A minibinder for a group II intron maturase-specific domain

The starting design is a 92-residue helical minibinder that rests mainly through its first and fourth helices against a group II intron maturase-specific domain-containing protein from Intestinibaculum porci. All structures and outcomes here come from computation and remain untested by experiment.

Target sequence: MIERRDFMTSLKWFFLRKRAVACTLADTITKVNQILRGWMHYFRIGMMKSFLIELRMWLRHKIRVIILKMWKRPKTIFRHLTYLNKIMHCHFSFEDIFKVVHSRLGWYRKATGNVVNFILSPKFLEKDKGDCPGLVNPLSYYLDKLCIM

Starting binder: DEAKELMLQTGIMLALYLRLPSRRAAGASPEDIARLQSKIRKAADSGSVAVWLQALEEDDADAADDDDDDDEAEDAESDRRMLSKFIRHLES

Here is the predicted structure of the unmutated complex.
């Protein structure tokens, strides 16, 4: 398919020309969204719903790990999680958040726990935040294209 | 089959590309970042699933030699699980 080859050529130029040196989280999400939108546009006929569910879960986890690493220090992580807990109405206690933040768990395991998953929720990650776009939900995108509920 | 190869290349590319901001946030040296960028560029230029897989395997091996390997090993395992699921969906 000429369209599929053109898509891969665009991704090749994208990686070779512009953002291979250094990426902010905003740049990363922008690039991921471009890949996902192009991917879903070209491959939607052969894609299964269960795969798109798994893909979105994996993507969310990767982004949560990046966010925790960017916050870096336990004090900073605690401050951000307690603020988001309040405005996203997650209802974790300060003790629940403190335990995760100050645990000996690595970044991956912190990001798989309920506290981080519910506070850095799908809704939060999908929301545009000024200069940082929200992460595209591939399942929603797929279903919207088909107009099926 | 060309559609399957494009999807595999894209899946591996997503996995490796997402490691860049993760490692930068964790304080990886500019040399380590450049090494990963070079693997991604080489694989992207090739257009070959085999070269993308080699880049992933080389990066996984590099992570296994590090003293902070628990976190990176878990990330690499998560990537391998996702790619395995991806392959199974493509083979159906």
């Amino acid at each position: 398919m000429i369209e599929r080859r053109d898509f891969m050529t665009s991704l090749k130029w994208f990686f070779l020309r512009k953002r291979a040196v250094a990426c902010t989280l905003a740049d990363t999400i922008t690039k991921v969204n471009q890949i996902l939108r192009g991917w879903m546009h070209y491959f939607r006929i052969g894609m299964m719903k269960s795969f798109l569910i798994e893909l979105r879960m994996w993507l969310r986890h990767k982004i949560r790990v990046i966010i925790l690493k960017m916050w870096k220090r336990p004090k900073t992580i605690f401050r951000h999680l307690t603020y988001l807990n309040k405005i996203m109405h997650c209802h974790f206690s300060f003790e629940d958040i403190f335990k995760v933040v100050h645990s000996r768990l690595g970044w991956y395991r912190k990001a798989t726990g309920n506290v981080v998953n519910f506070i850095l929720s799908p809704k939060f990650l999908e929301k545009d935040k000024g200069d940082c776009p929200g992460l595209v939900n591939p399942l929603s995108y797929y279903l919207d294209k088909l107009c099926i509920m | 089959d060309e559609a399957k190869e494009l999807m595999l290349q894209t899946g591996i590319m997503l996995a490796l590309y997402l490691r860049l901001p993760s490692r930068r946030a964790a304080g990886a040296s500019p040399e380590d970042i450049a090494r990963l960028q070079s693997k991604i560029r080489k694989a992207a230029d090739s257009g070959s699933v085999a070269v993308w897989l080699q880049a992933l395997e080389e990066d996984d091996a590099d992570a296994a030699d590090d003293d902070d390997d628990d976190d990176e090993a878990e990330d690499a395992e998560s990537d391998r699980r996702m790619l395995s699921k991806f392959i199974r969906h493509l083979e159906s």

The binder's first helix lies along a largely nonpolar target surface that includes Phe15, Ile35, Trp39 and Trp58, and ends near Lys69. Its second helix reaches the target's Lys12 and Leu16. Its fourth helix brings acidic side chains to the target's Lys62 and Arg109, and bulky ones to Phe51. Each mutant is made from the best design so far and compared with it.

1. What does A26K, at the end of the first helix, do? It is predicted to be neutral. The binder's Ala26 rests against the target's Lys69, whereas the new lysine only grazes it. A second positive charge offers Lys69 no partner, but the flexible side chain can probably turn away. The starting design stays.

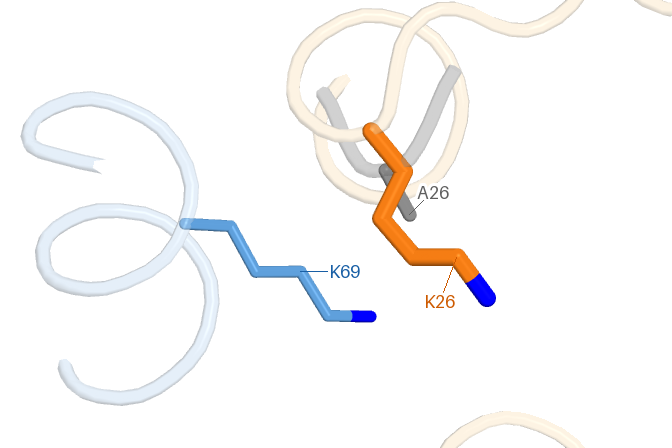
A26K beside the target's Lys69, with the old side chain gray, the new one orange and target residues blue. Only one of the repeated predictions is pictured each time, with dashes for its possible hydrogen bonds; a bond that most other predictions lack is treated as absent in the text.

2. How does L14V, midway along the same helix, fare? The calculation finds little difference. The binder's Leu14 touches the target's Ile35, Trp39 and Trp58; the shorter valine keeps Trp58 and meets Val32 instead of the other two. This nonpolar patch seems to accept either aliphatic side chain, and Leu14 remains.

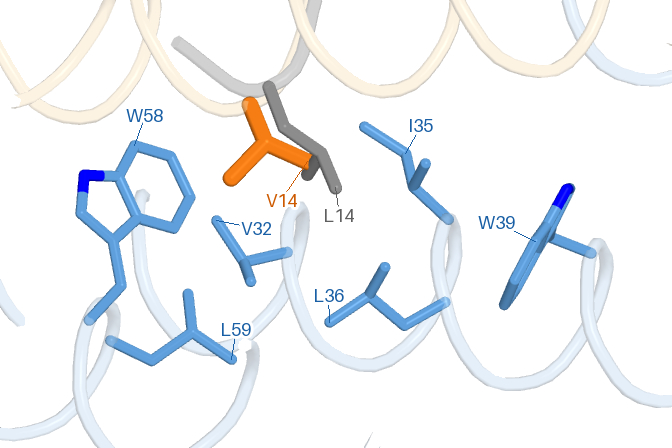
L14V among the target's Val32, Ile35, Trp39 and Trp58.

3. What happens when Y17G removes an aromatic side chain? The mutant is predicted to bind more tightly. The binder's Tyr17 lies against the target's Phe15, Cys23, Thr28 and Lys31 and hydrogen-bonds to that lysine, while glycine merely brushes Phe14. Losing contacts does not explain a gain, though the ring may have been crowding this part of the target. Y17G is carried forward.

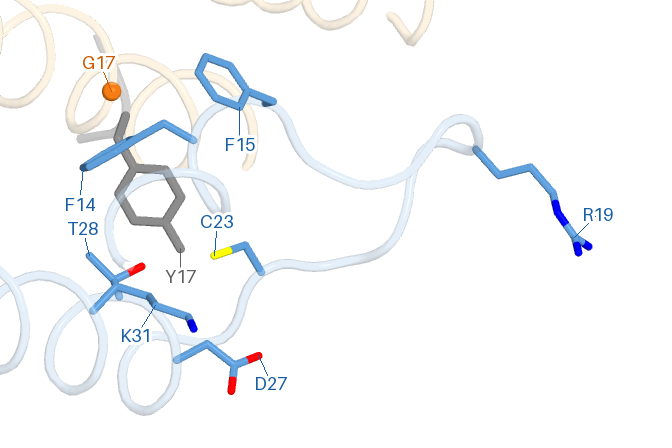
Y17G near the target's Phe14, Phe15, Cys23, Thr28 and Lys31.

4. What is the effect of L6A + L18Q + D75P + M82A? The combination is computed to be strongly unfavorable, and the binder can no longer be placed reliably. Beforehand, its Leu6 touches the target's Arg4, Met8 and Tyr42, Leu18 meets Trp58 and Lys62, Asp75 pairs with Lys62, and Met82 covers Phe51, Glu54, Leu55 and Trp58. The replacements remove nonpolar surface and a charge, and put proline in a helix. Any of these could contribute, and all are dropped.

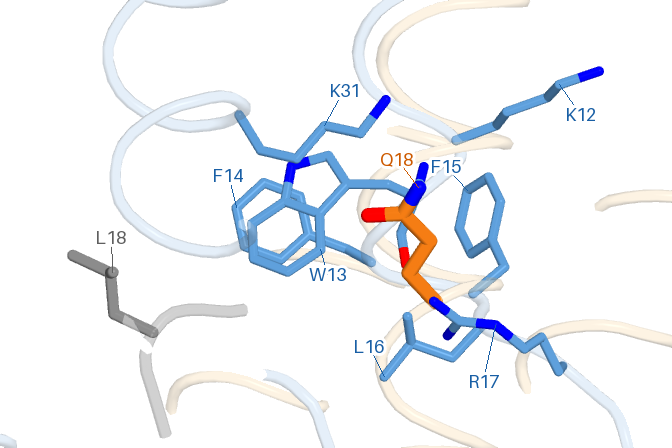
L18Q, with the mutant laid onto the earlier design's pose, near target residues including Phe14, Phe15, Leu16 and Lys31.

5. And L18F + A26P + M82L? This mutant is predicted to bind far more weakly, with no dependable placement on the target. Phenylalanine may be too bulky where the binder's Leu18 meets the target's Trp58 and Lys62. Proline may distort the helix end beside the target's Lys69, and leucine changes the shape offered to Phe51 and Leu55. These effects cannot be separated here, and the set is discarded.

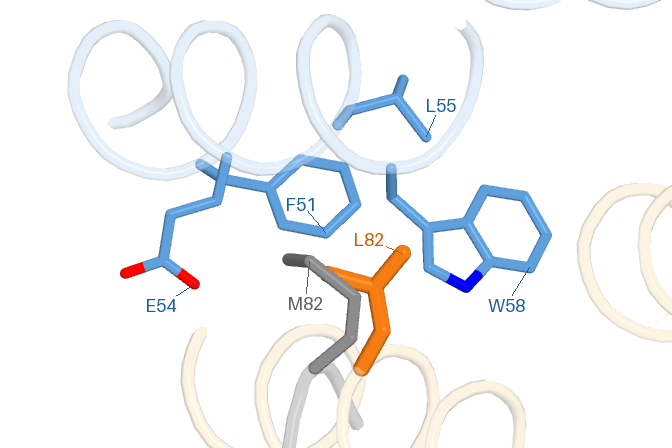
M82L with the target's Phe51, Glu54, Leu55 and Trp58.

6. What does M82Y do by itself in the fourth helix? It is predicted to be neutral. Tyrosine retains methionine's contacts with the target's Leu55 and Trp58 but gives up Phe51 and Glu54. The site apparently has room for a ring without rewarding it, so the binder keeps Met82 at this step.

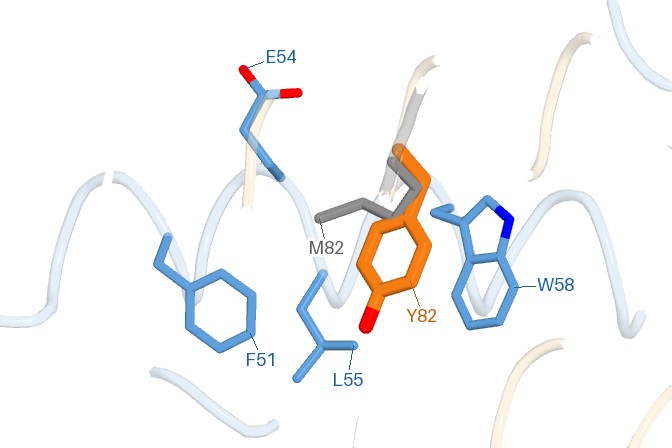
M82Y with the target's Phe51, Glu54, Leu55 and Trp58.

7. How does the first helix respond to A15P? The replacement is heavily disfavored by the calculation. The binder's Ala15 touches the target's Trp58, but proline makes no lasting contact, and the binder sits differently. Proline lacks the amide hydrogen needed for helical hydrogen bonding, so it probably disrupts a helix that supplies much of the interface. It is not kept.

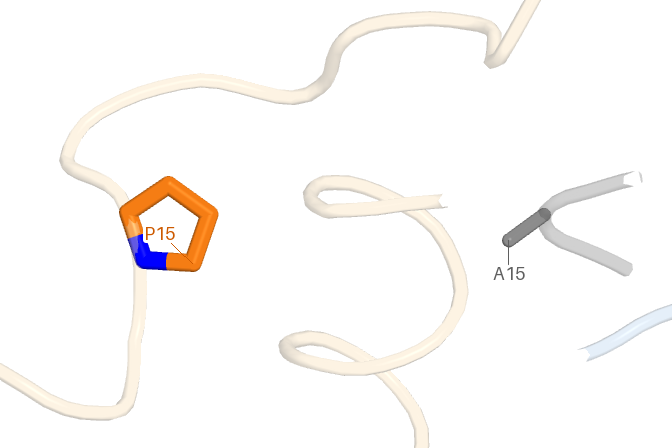
A15P, with the old binder laid onto the new pose and no target residue close enough to draw.

8. What about A15I at the same position? This replacement is predicted to be beneficial. Like alanine, isoleucine touches the target's Trp58, but it offers the ring more nonpolar surface. The binder's Thr10 also gains a hydrogen bond to the target's Trp39 and a contact with Met8, and its Leu18 reaches Val32, suggesting that the helix seats better. A15I joins the best design so far.

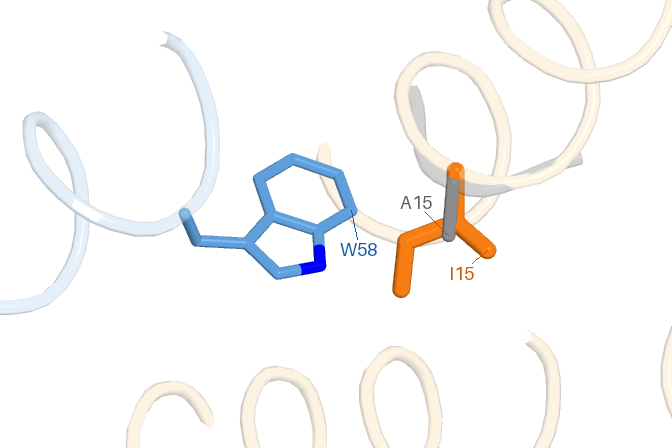
A15I beside the target's Trp58.

9. Does I15L, a swap between isomers, make a difference? The mutant is predicted to bind more weakly. Leucine still touches the target's Trp58, but the hydrogen bond from the binder's Thr10 to the target's Trp39 disappears. Since the two side chains are equal in size, shape is the likely cause: isoleucine branches closer to the backbone and may fit the ring better. Ile15 stays.

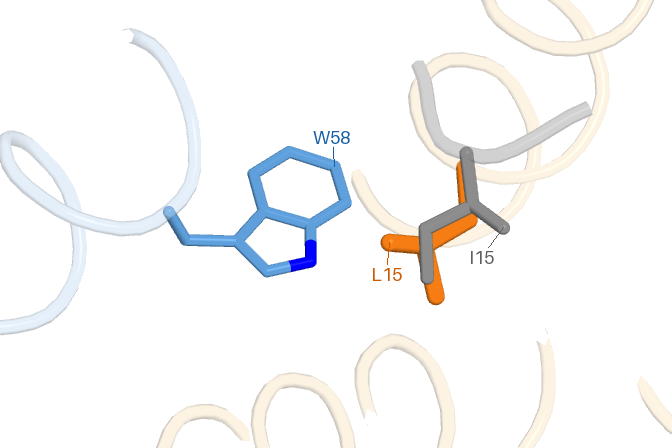
I15L beside the target's Trp58.

10. What comes of R23M, late in the first helix? The calculation leaves the design about where it was. Neither arginine nor methionine holds a contact with the target, so the lost charge plausibly matters little. A few contacts shift elsewhere with no net benefit, and the binder keeps Arg23.

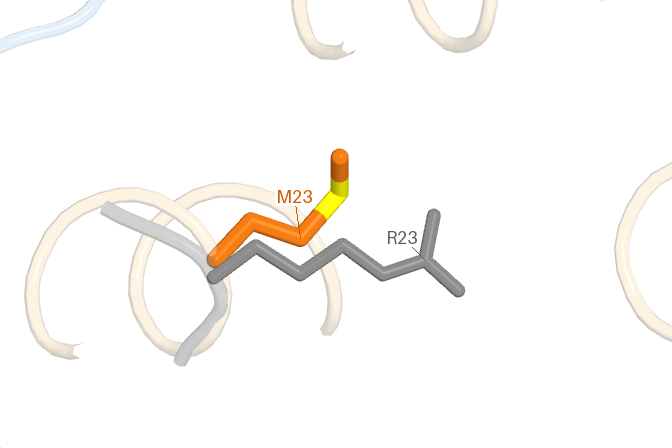
R23M, with no target residue close enough to draw.

11. How does M82L + K85S + S92Q compare? It is computed to be favorable. The binder's Leu82 keeps methionine's contacts with the target's Phe51, Leu55 and Trp58 and adds Glu54. Ser85 exchanges lysine's salt bridge with the target's Glu54 for a hydrogen bond, and the terminal Gln92 grazes the target's Met47. The binder's Met7 also gains a backbone hydrogen bond to the target's Trp39. No single replacement can be credited, but leucine is evidently acceptable at 82, which points suspicion in mutant 5 toward L18F or A26P. All three replacements are carried forward.

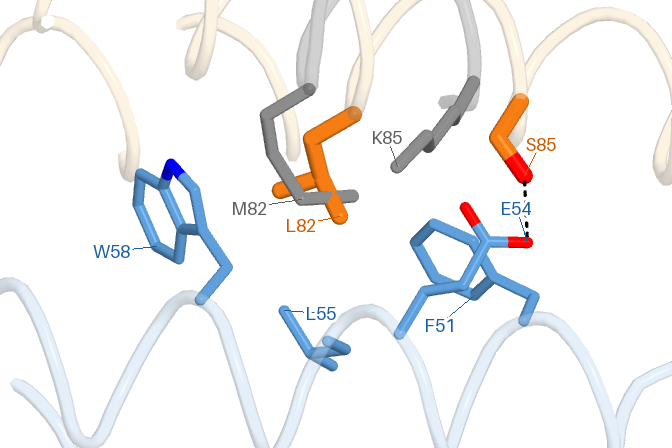
M82L and K85S with the target's Phe51, Glu54, Leu55 and Trp58.

12. What does the charge reversal D79K do? It is predicted to be strongly deleterious. The binder's Asp79 rests against the target's Trp58, hydrogen-bonds to it and forms a salt bridge with Lys62. Lysine loses both polar interactions and makes only glancing contact with Trp58. It also brings a positive charge near the target's Lys62, which probably adds repulsion. Asp79 is retained.

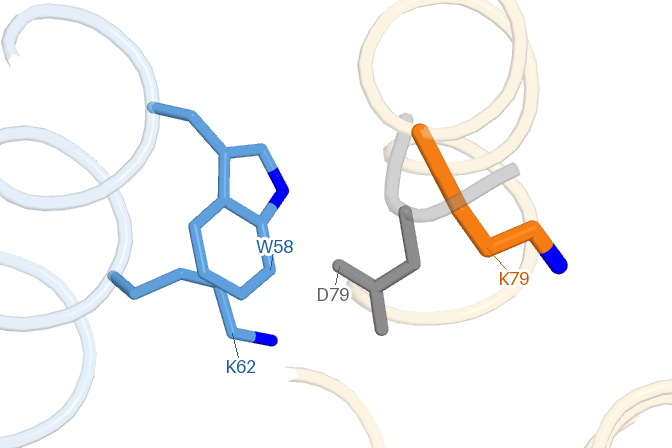
D79K with the target's Trp58 and Lys62.

13. What follows from L6F + T10V + P21I + E74D? The set is favored by the calculation. The binder's Leu6 by now touches only the target's Ile2, whereas Phe6 spreads over Arg4, Phe7, Met8 and Tyr42. Val10 keeps the target's Trp39 and adds Phe7. Ile21 keeps Thr28 and Ile66, adds Phe15, and removes a proline from the helix. Asp74 preserves the contact with the target's Tyr108 and the salt bridge with Arg109. Broader nonpolar coverage is a plausible cause, although the individual shares are unknown. This becomes the best design so far.

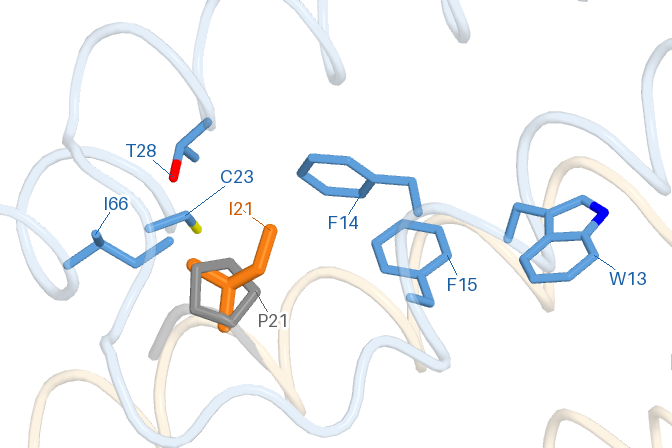
P21I among target residues including Phe15, Cys23, Thr28 and Ile66.

14. Does lengthening an acidic side chain with D70E matter? The replacement is predicted to be neutral. The binder's Asp70 hardly reaches the target's Arg109, while glutamate forms a salt bridge with it. That arginine already pairs with the binder's Asp74, so another partner may add little. Asp70 stays.

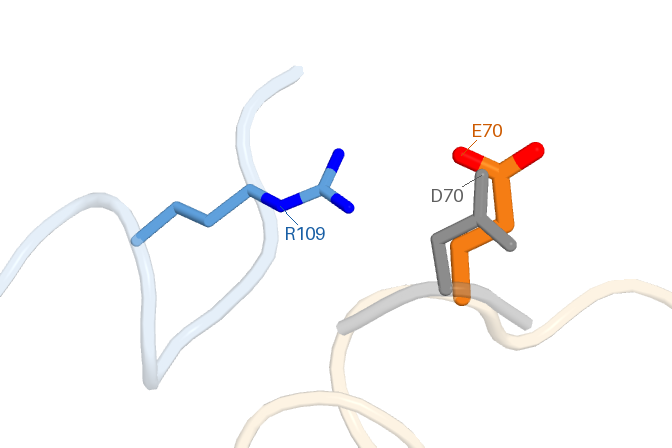
D70E beside the target's Arg109.

15. How does Q9R fare in the first helix? No appreciable change is computed. Glutamine and arginine both just brush the target's Met8, whose nonpolar side chain offers nothing to a charge. The binder keeps Gln9.

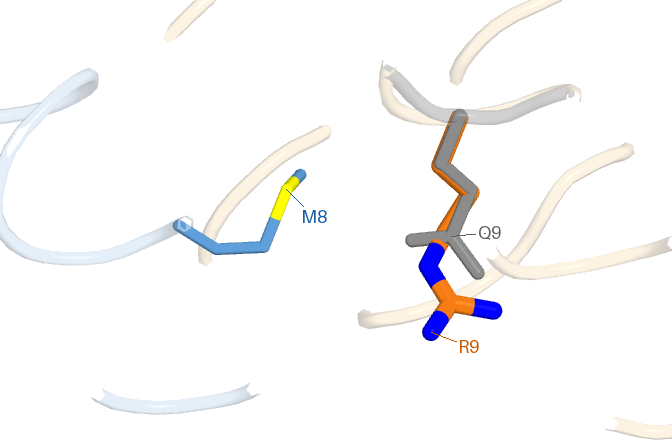
Q9R beside the target's Met8.

16. What is the result of G11L + Q37E + W52S? The mutant is predicted to bind about as tightly as the best design so far. The binder's new Leu11 presses against the target's Trp39, which glycine only grazes. Glu37 still touches the target's Leu16 but, lacking glutamine's donor group, loses hydrogen bonds to the backbone of Phe15 and Arg17. Ser52 gives up tryptophan's contact with the target's Met8. Gains and losses may cancel, and the set is not adopted.

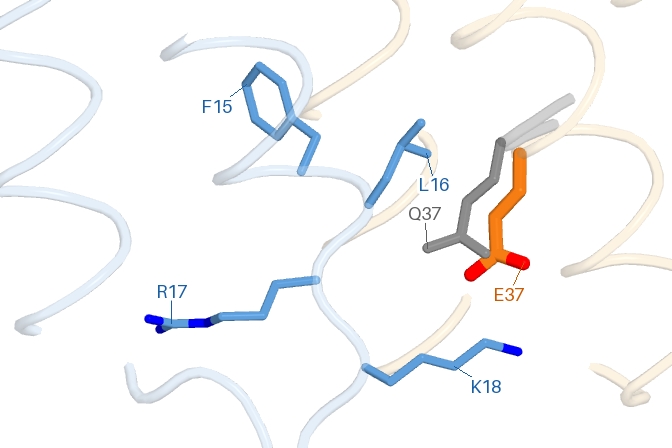
Q37E near the target's Phe15, Leu16, Arg17 and Lys18.

17. What does A3D do near the binder's N-terminus? It is predicted to be neutral. Alanine makes only slight contact with the target's Arg4, and aspartate forms a salt bridge with it. At the edge of the interface, water probably competes for both charges. Ala3 remains.

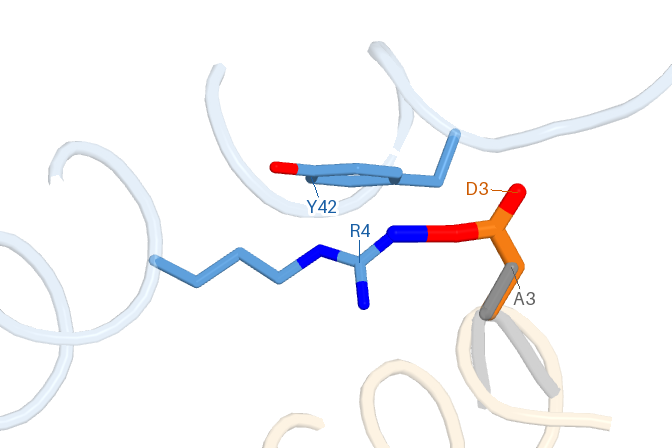
A3D near the target's Arg4 and Tyr42.

The best design overall is mutant 13, carrying L6F + T10V + A15I + Y17G + P21I + E74D + M82L + K85S + S92Q. It is predicted to bind far more tightly than the starting design, and its interface is modelled with confidence.

Final binder: DEAKEFMLQVGIMLILGLRLISRRAAGASPEDIARLQSKIRKAADSGSVAVWLQALEEDDADAADDDDDDDEADDAESDRRLLSSFIRHLEQ

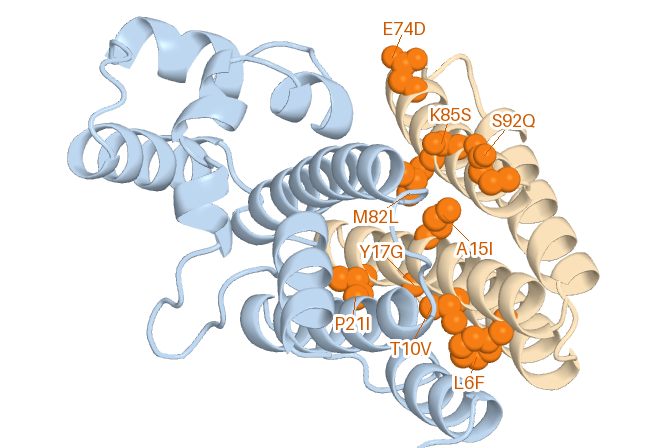
The final complex, with the target pale blue, the binder pale orange and side chains that differ from the start as orange spheres.

The predictions favor an intact first helix with a nonpolar face. Binder positions 6, 7, 10, 13, 14, 15, 18 and 21 cover the target from Phe7 and Met8 across Phe15, Trp39 and Trp58 to Ile66. At 15, isoleucine is preferred to alanine or leucine, and at 17, glycine is preferred to tyrosine. Position 14 accepts leucine or valine. Phe6, Val10 and Ile21 are supported as part of a group, and Leu18 is the cautious choice because its alternatives appear only in disfavored combinations.

On the fourth helix, the predictions favor aspartate at 79, facing the target's Trp58 and Lys62. The final model also has acidic residues at 74 and 75 paired with the target's Arg109 and Lys62, and the binder's Leu82, Phe86 and His89 gathered around the target's Phe51. Position 82 tolerates methionine, leucine or tyrosine. The clearest things to avoid are proline at 15 and a positive charge at 79, while extra salt bridges from positions 3 and 70 bring no computed gain.